The starting design is a minibinder of 65 residues in three helices, modelled against 50S ribosomal protein L19 from Lactococcus, or possibly one domain of it. No lab measurement enters here: the structures are predicted, and every effect is judged from how a computation rates the interface.

The target sequence: MTQITIKNLITIDQQTETIHQTFSGDYYQKNQSHFLVYQNELAEKVVMKYDHEMLTITRFSTPSTLIKLHPKVSTQAVITTPVGQQVFDVKTKKHEMIPEGFKTDYEFFQGDTKIAQYALSVRFEEE

The starting design: MISERARELAEELIEEIGALADVGASLYRRAKEAAERGEDSRLARFYRVAVRKFSPVAERFLERQ

Backbone model:
């Protein structure tokens, strides 16, 4: 069993709030990729896959959604609604591995407009 | 000039984005509850700012449908 601590500093139009949550889950490594697996507050499985280059967060909702966070490549987040899909551009400012975790800073855009920015920090501890 | 439909879609987007990008849905849920109670609090203001930011996005999306 692995304790996973998630901190995220979220800013929208000069208003900042924080997430600080702890989940019980699993950690494993395959080759150079690291995996953190837990259930979120909605009882959905979440997989965070990371290495020294990037982070991928997969949320096993219906349908599954994912976001890729890569400092060298702009990516897109596709959000499904009952009336269709909304697409946001994602620019990752920084991604670094730290002891037993990672830090990733990213921003959501629609066109040239920044919608939100995030400073995510995730750490794990074997129990 | 935010239509009620655009506001409702914006709230749905915030929920989905919160679960995916924020890596936690509890912030927006608590913020939504505070705002719905009519609170004048930092958390309620954060939710209102988020809805205001996403409502034009939702409105443009609805106009393309």
């Amino acid at each position: 069993m692995t304790q996973i601590t998630i901190k995220n500093l979220i800013t929208i139009d000069q208003q900042t709030e924080t997430i600080h949550q702890t989940f019980s889950g699993d950690y494993y490594q395959k080759n150079q990729s690291h995996f953190l697996v837990y259930q979120n507050e909605l009882a959905e499985k979440v997989v965070m896959k990371y290495d020294h280059e990037m982070l991928t967060i997969t949320r096993f909702s219906t349908p599954s959604t994912l976001i890729k966070l890569h400092p060298k490549v702009s990516t897109q987040a596709v959000i499904t609604t009952p009336v269709g899909q909304q697409v946001f551009d994602v620019k990752t400012k920084k991604h670094e591995m730290i002891p037993e975790g990672f830090k990733t800073d990213y921003e959501f855009f629609q066109g040239d407009t920044k919608i939100a920015q995030y400073a995510l920090s995730v750490r794990f501890e074997e129990e | 000039m935010i239509s009620e439909r655009a506001r409702e879609l914006a709230e749905e987007l915030i929920e989905e984005i919160g679960a995916l990008a924020d890596v936690g849905a509890s912030l927006y849920r608590r913020a939504k509850e505070a705002a719905e109670r009519g609170e004048d609090s930092r958390l309620a203001r954060f939710y209102r700012v988020a809805v205001r930011k996403f409502s034009p996005v939702a409105e443009r999306f609805l106009e393309r449908q």

The binder lies mostly across the target's strands. Its first helix sets Leu13, Ile17 and Leu20 against a largely hydrophobic surface that includes target Ile67, Ile79 and Phe88. The following loop reaches target Asn8 and Tyr106, and the second helix touches target Ile19 and Glu41. The third helix runs from target Glu17, past Ile12 and Asp13, to the target loop holding Val83. Each variant is built on the best design so far, the incumbent, and compared with it.

What happens when the binder takes Asp22Glu in the loop and Leu27Asp in the second helix? The variant ranks lower. Asp22 makes hydrogen bonds to target Asn8 and Tyr118, and the longer glutamate keeps neither. Leu27 packs against target Glu17 and Ile19, whereas aspartate reaches only Ile19 and brings a negative charge near an acidic residue. Either edit could be responsible.

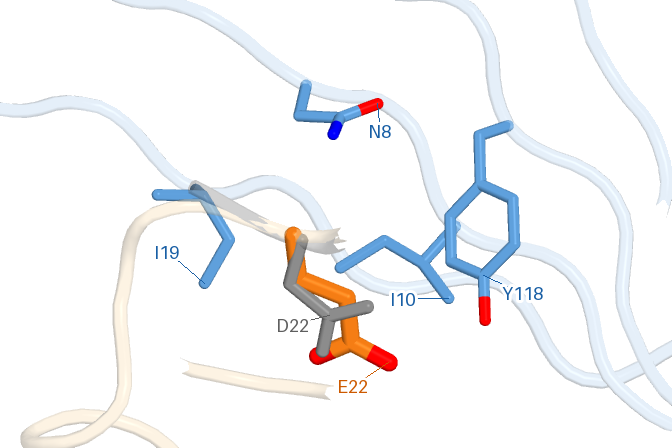
Asp22Glu near target Asn8, Ile10 and Tyr118, with the old side chain gray, the new one orange and target residues blue. Throughout, dashed lines are the polar contacts of just the one model drawn; some don't hold up in repeat predictions, and the text doesn't count them.

How do Leu9Gly and Leu20Tyr in the first helix fare alongside Phe54Trp in the third? Their predicted effect is negative. Glycine gives up the packing of Leu9 on target Thr81 and Val83, and tends to destabilize helices. Tyr20 trades target Leu66 for Ile79, while Trp54 keeps target Phe88 and Ile115. The glycine is a plausible cause, but it is not tested alone.

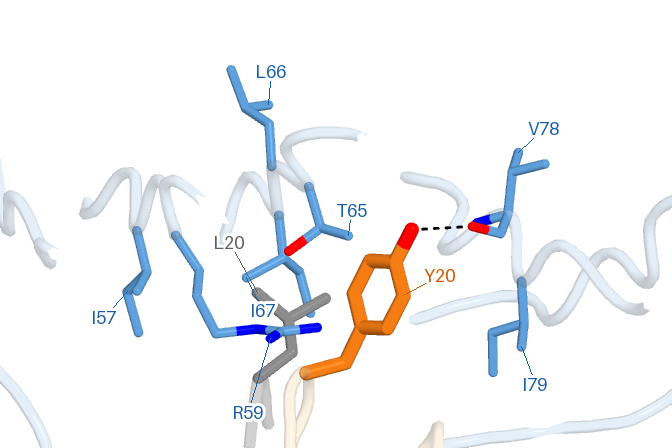
Leu20Tyr among target Thr65, Leu66, Ile67 and Ile79.

What does Lys53Ala do in the third helix? It ranks far lower, and the model can no longer place the binder with confidence. Lys53 lays its hydrocarbon stem against target Ile12 and Ile115, forms a salt bridge with target Asp13 and donates a hydrogen bond to the backbone of target Lys114. Alanine has neither the reach nor the charge, so this lysine appears to be an anchor.

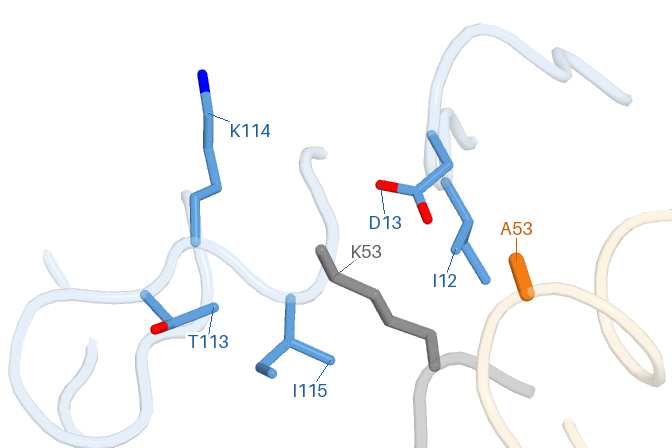
Lys53Ala, laid onto the earlier pose, beside target Ile12, Asp13, Lys114 and Ile115.

And Tyr28His, in the second helix? The predicted effect is neutral. Tyr28 only grazes target Ile10 and Ile12, and histidine makes no lasting contact, so there is probably little to lose. The starting design remains the incumbent.

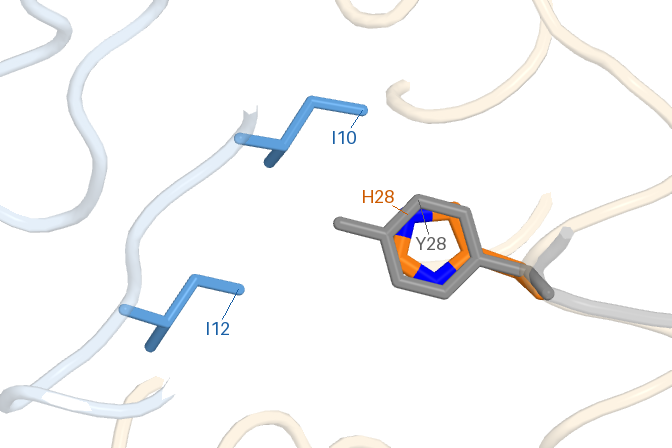
Tyr28His near target Ile10 and Ile12.

What comes of Val49Thr in the third helix? The predicted effect is positive, and this variant becomes the incumbent. Threonine has nearly the shape of valine and packs on the same target residues, Ile12 and Gln15. Its hydroxyl may suit the partly polar surroundings, though no new hydrogen bond appears and the contacts do not explain the gain.

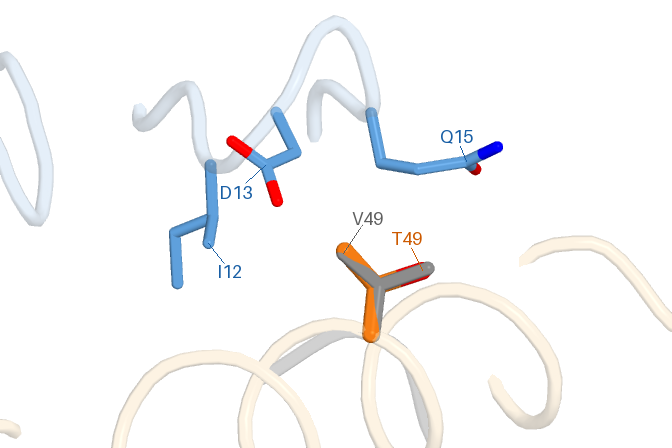
Val49Thr beside target Ile12, Asp13 and Gln15.

Where do Ala21Asn and Val23Gly in the loop, with Phe61Leu in the third helix, leave the design? It ranks higher, and all three edits are carried forward. Ala21 bonds to target Tyr106 through its backbone, whereas Asn21 can use its side chain. Gly23 gives up the packing of valine on target Ile6 and Met48, perhaps letting the loop settle differently. Leu61 keeps target Val83 and exchanges Gly84 and Gln86 for Thr81, while binder Leu62 and Gln65 also close on Val83. No single edit can take the credit.

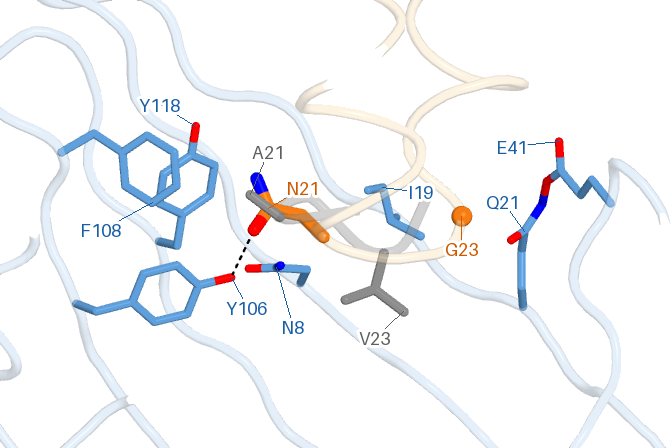
Val23Gly and Ala21Asn, with the old binder laid onto the new pose, near target Asn8, Gln21, Glu41 and Tyr106.

What if Leu61Phe restores the ring while Gln65Arg changes the binder's last residue? This pair ranks lower. Phe61 returns to target Gly84 and Gln86 and leaves Thr81. Arg65 makes a hydrogen bond to the backbone of target Val83 in place of the glutamine's packing, and binder Leu62 loses Val83. A looser fit around that valine may be the cost, from either edit or both.

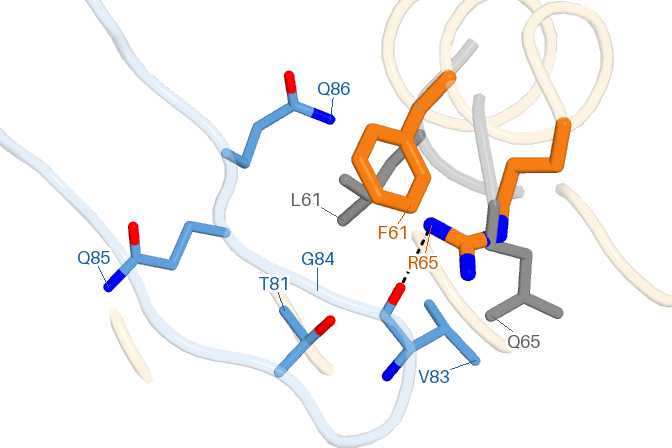
Leu61Phe and Gln65Arg around target Thr81, Val83, Gly84 and Gln86.

How does the third helix take Thr49Leu, Leu61Arg and Leu62Gln together? The predicted effect is negative. Leu49 retains target Ile12 and Asp13 but loses Gln15. Both Arg61 and Gln62 fall out of steady contact, where the leucines had covered target Val83. Polar side chains probably suit that hydrophobic spot poorly, although the edit at binder position 49 may contribute.

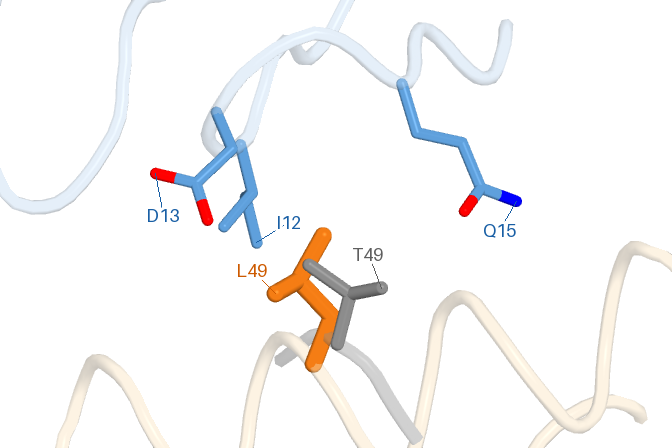
Thr49Leu beside target Ile12, Asp13 and Gln15.

What about Glu16Ala and Ala19Arg in the first helix? The variant ranks higher and takes over as the incumbent. Ala16 loses the glutamate's salt bridge to target Arg59, and Arg19 only brushes Arg59, on which the alanine had packed. Meanwhile binder Leu20 gains a backbone hydrogen bond to Arg59 and packs on target Ile79 and Phe108. The benefit may therefore be indirect, with the pair letting a neighbour seat better.

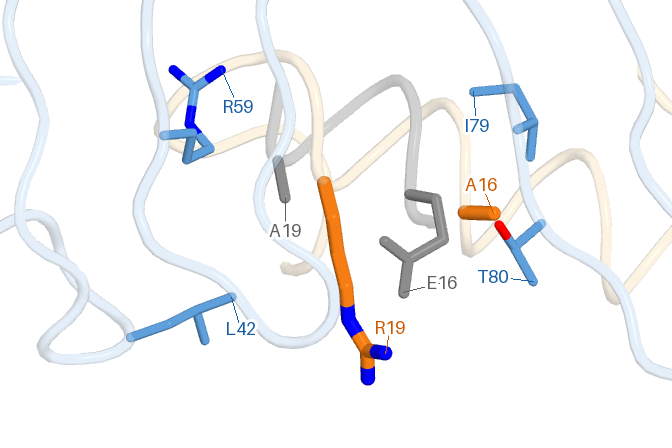
Ala19Arg and Glu16Ala near target Leu42, Arg59 and Ile79.

What follows from Ala16Pro, Ile17Glu and Leu20Ile in that same helix? The design ranks far lower. The pose shifts: Pro16 and Glu17 hold no steady contact, and Ile20 leaves the pocket around target Ile67 and Phe108 for target Gln85. Proline disrupts a helix, and glutamate puts a charge where isoleucine lay against target Ile79 and Phe88. Both are likely liabilities, so the isoleucine at binder position 20 cannot be judged separately.

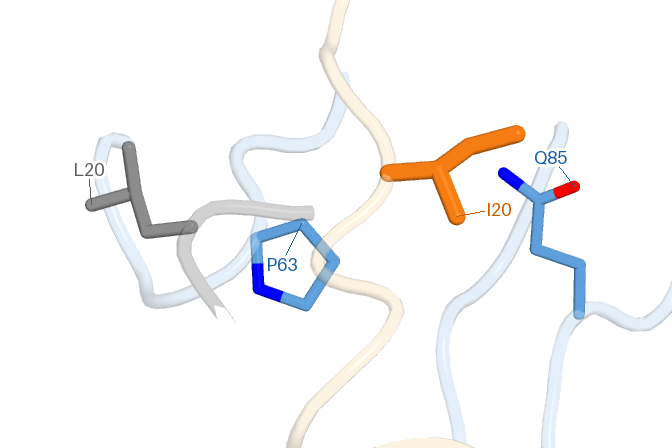
Leu20Ile, with the old binder laid onto the new pose, near target Pro63 and Gln85.

What is the effect of Glu15Ala, Ser26Glu and Arg52Glu, one in each helix? The variant ranks level with the incumbent, which stays. None of these positions holds a steady contact before or after, Ser26 having lost its starting ones by now. That probably explains why even a charge reversal passes unnoticed.

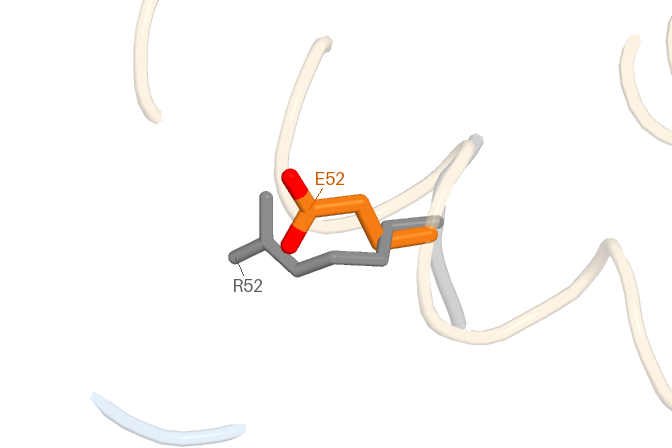
Arg52Glu, with no target residue close enough to be drawn.

How does Phe46Ala play out in the third helix? Its predicted effect is strongly negative. The phenylalanine ring spreads over target Ile10, Ile12, Gln15, Thr16 and Glu17, and alanine retains only Gln15 and Glu17. Uncovering the isoleucines probably removes important hydrophobic burial. Binder Asn21 and Asp22 also lose hydrogen bonds, which suggests that the ring helps position the whole binder.

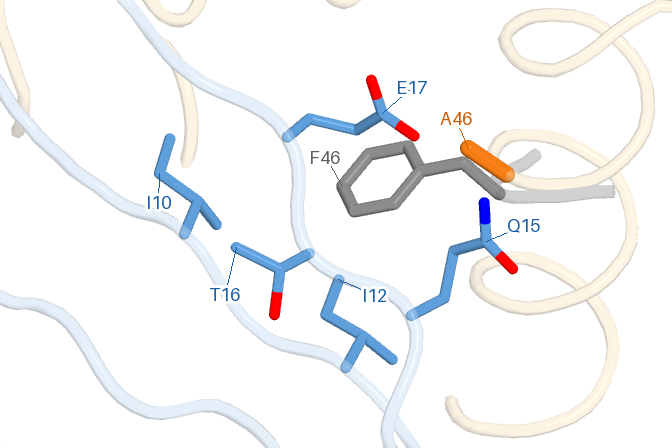
Phe46Ala against target Ile10, Ile12, Gln15, Thr16 and Glu17.

Where does the design stand with Glu12Gln in the first helix and Val57Ile in the third? It ranks about the same, and neither edit is kept. Gln12 rests on target Pro82 as the glutamate does. Ile57 keeps target Gln86, Phe88 and Gln110 and adds Ile115, but binder Leu61 and Leu62 slip off target Val83, so gains and losses may cancel.

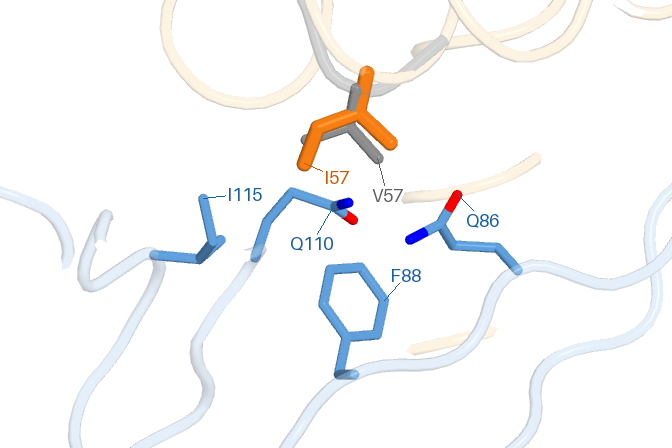
Val57Ile among target Gln86, Phe88, Gln110 and Ile115.

And Ile17Val, in the first helix? The ranking is essentially unchanged, so the incumbent keeps its isoleucine. Valine is one carbon smaller but still packs on target Ile79 and Phe88. A branched hydrophobic side chain of either size seems to serve.

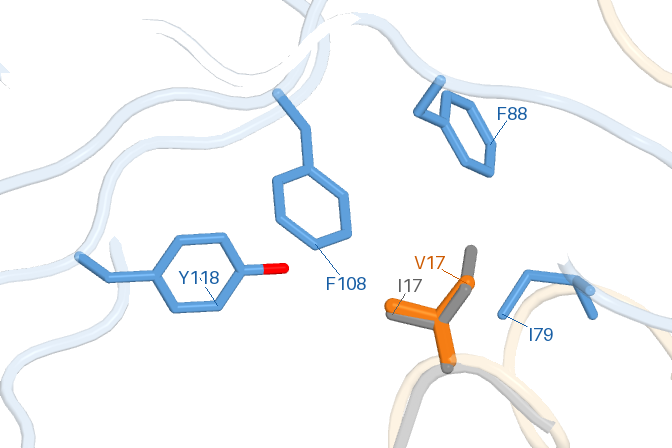
Ile17Val near target Ile79, Phe88 and Phe108.

What do Glu12Asp and Leu13Trp in the first helix do when joined by Gln65Asp at the chain's end? Together they rank far lower. Asp12 still touches target Pro82. Trp13 adds target Ile79 and Phe88 to the leucine's Thr81 and Gln86, but binder Phe54 loses Phe88 and binder Leu61 loses Thr81 and Val83. Asp65 also drops the glutamine's packing and hydrogen bond at target Val83. The tryptophan may be crowding out the third helix, though its share of the loss is unknown.

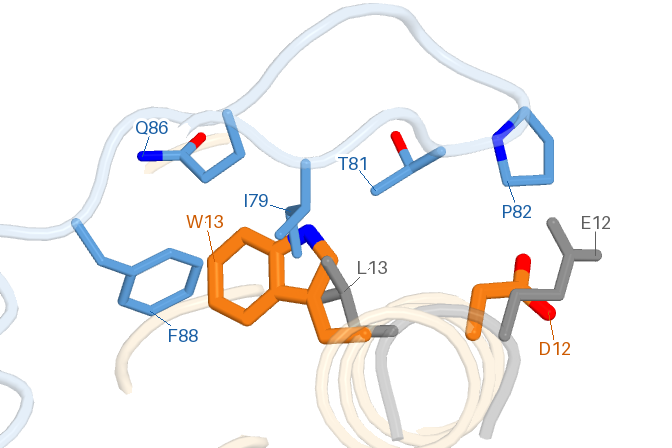
Leu13Trp and Glu12Asp near target Ile79, Thr81, Pro82, Gln86 and Phe88.

What does Ser26Glu do alone in the second helix? Its predicted effect is neutral, and it is not adopted. Neither serine nor glutamate keeps a contact with the target, in agreement with the earlier variant that included this edit.

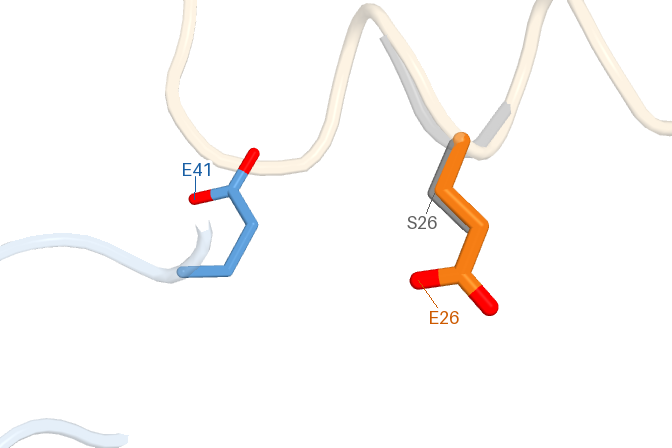
Ser26Glu near target Glu41.

How does the design respond to Asp22Gln in the loop, Tyr28Phe in the second helix and Leu61Ala in the third? It ranks alongside the incumbent, which is retained. By now Asp22 has a salt bridge to target Arg59 and hydrogen bonds to target Tyr38 and Asn40. Glutamine keeps only the Tyr38 bond from these, but adds a backbone bond to target Asn8 and packs on target Met48 and Leu120. Phe28 settles on target Ile12, while Ala61 scarcely reaches target Val83. These changes may offset one another.

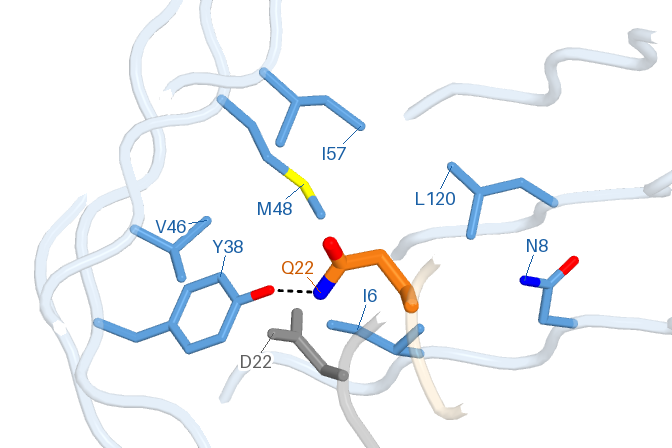
Asp22Gln among target Asn8, Tyr38, Met48 and Leu120.

The best design overall is the incumbent, carrying Glu16Ala, Ala19Arg, Ala21Asn, Val23Gly, Val49Thr and Phe61Leu. It ranks far higher than the start, and its interface is predicted with confidence.

Its sequence: MISERARELAEELIEAIGRLNDGGASLYRRAKEAAERGEDSRLARFYRTAVRKFSPVAERLLERQ

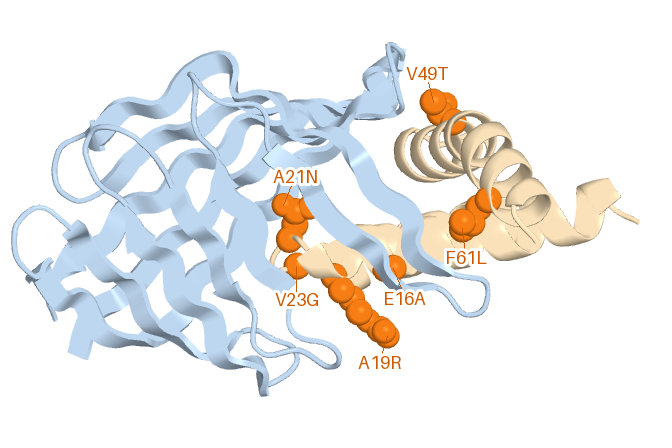
The whole final complex, with the target pale blue, the binder pale orange and side chains that differ from the start as orange spheres.

So what does this target want from a binder? The predictions most clearly favor a large hydrophobic ring at binder position 46, over target Ile10 and Ile12, and a long, positively charged side chain at 53, reaching target Asp13. Between them, position 49 does better with threonine than valine. The favored designs cover the surface around target Ile79 and Phe88 with hydrophobic binder residues: leucine at 13 and 20, isoleucine or valine at 17 and 57, and phenylalanine at 54.

With less certainty, because the edits come in groups, the predictions favor alanine and arginine at binder positions 16 and 19, and a loop with asparagine at 21, a hydrogen-bonding residue at 22 and glycine at 23. Around target Val83 they favor binder Leu61, Leu62 and Gln65, although alanine at 61 is tolerated in one combination. The plainest thing to avoid is trimming the binder's Phe46 or Lys53. The predictions also caution against proline or glycine in the contacting stretch of the first helix, charges on hydrophobic patches, and bulk that gains contacts by displacing its neighbours.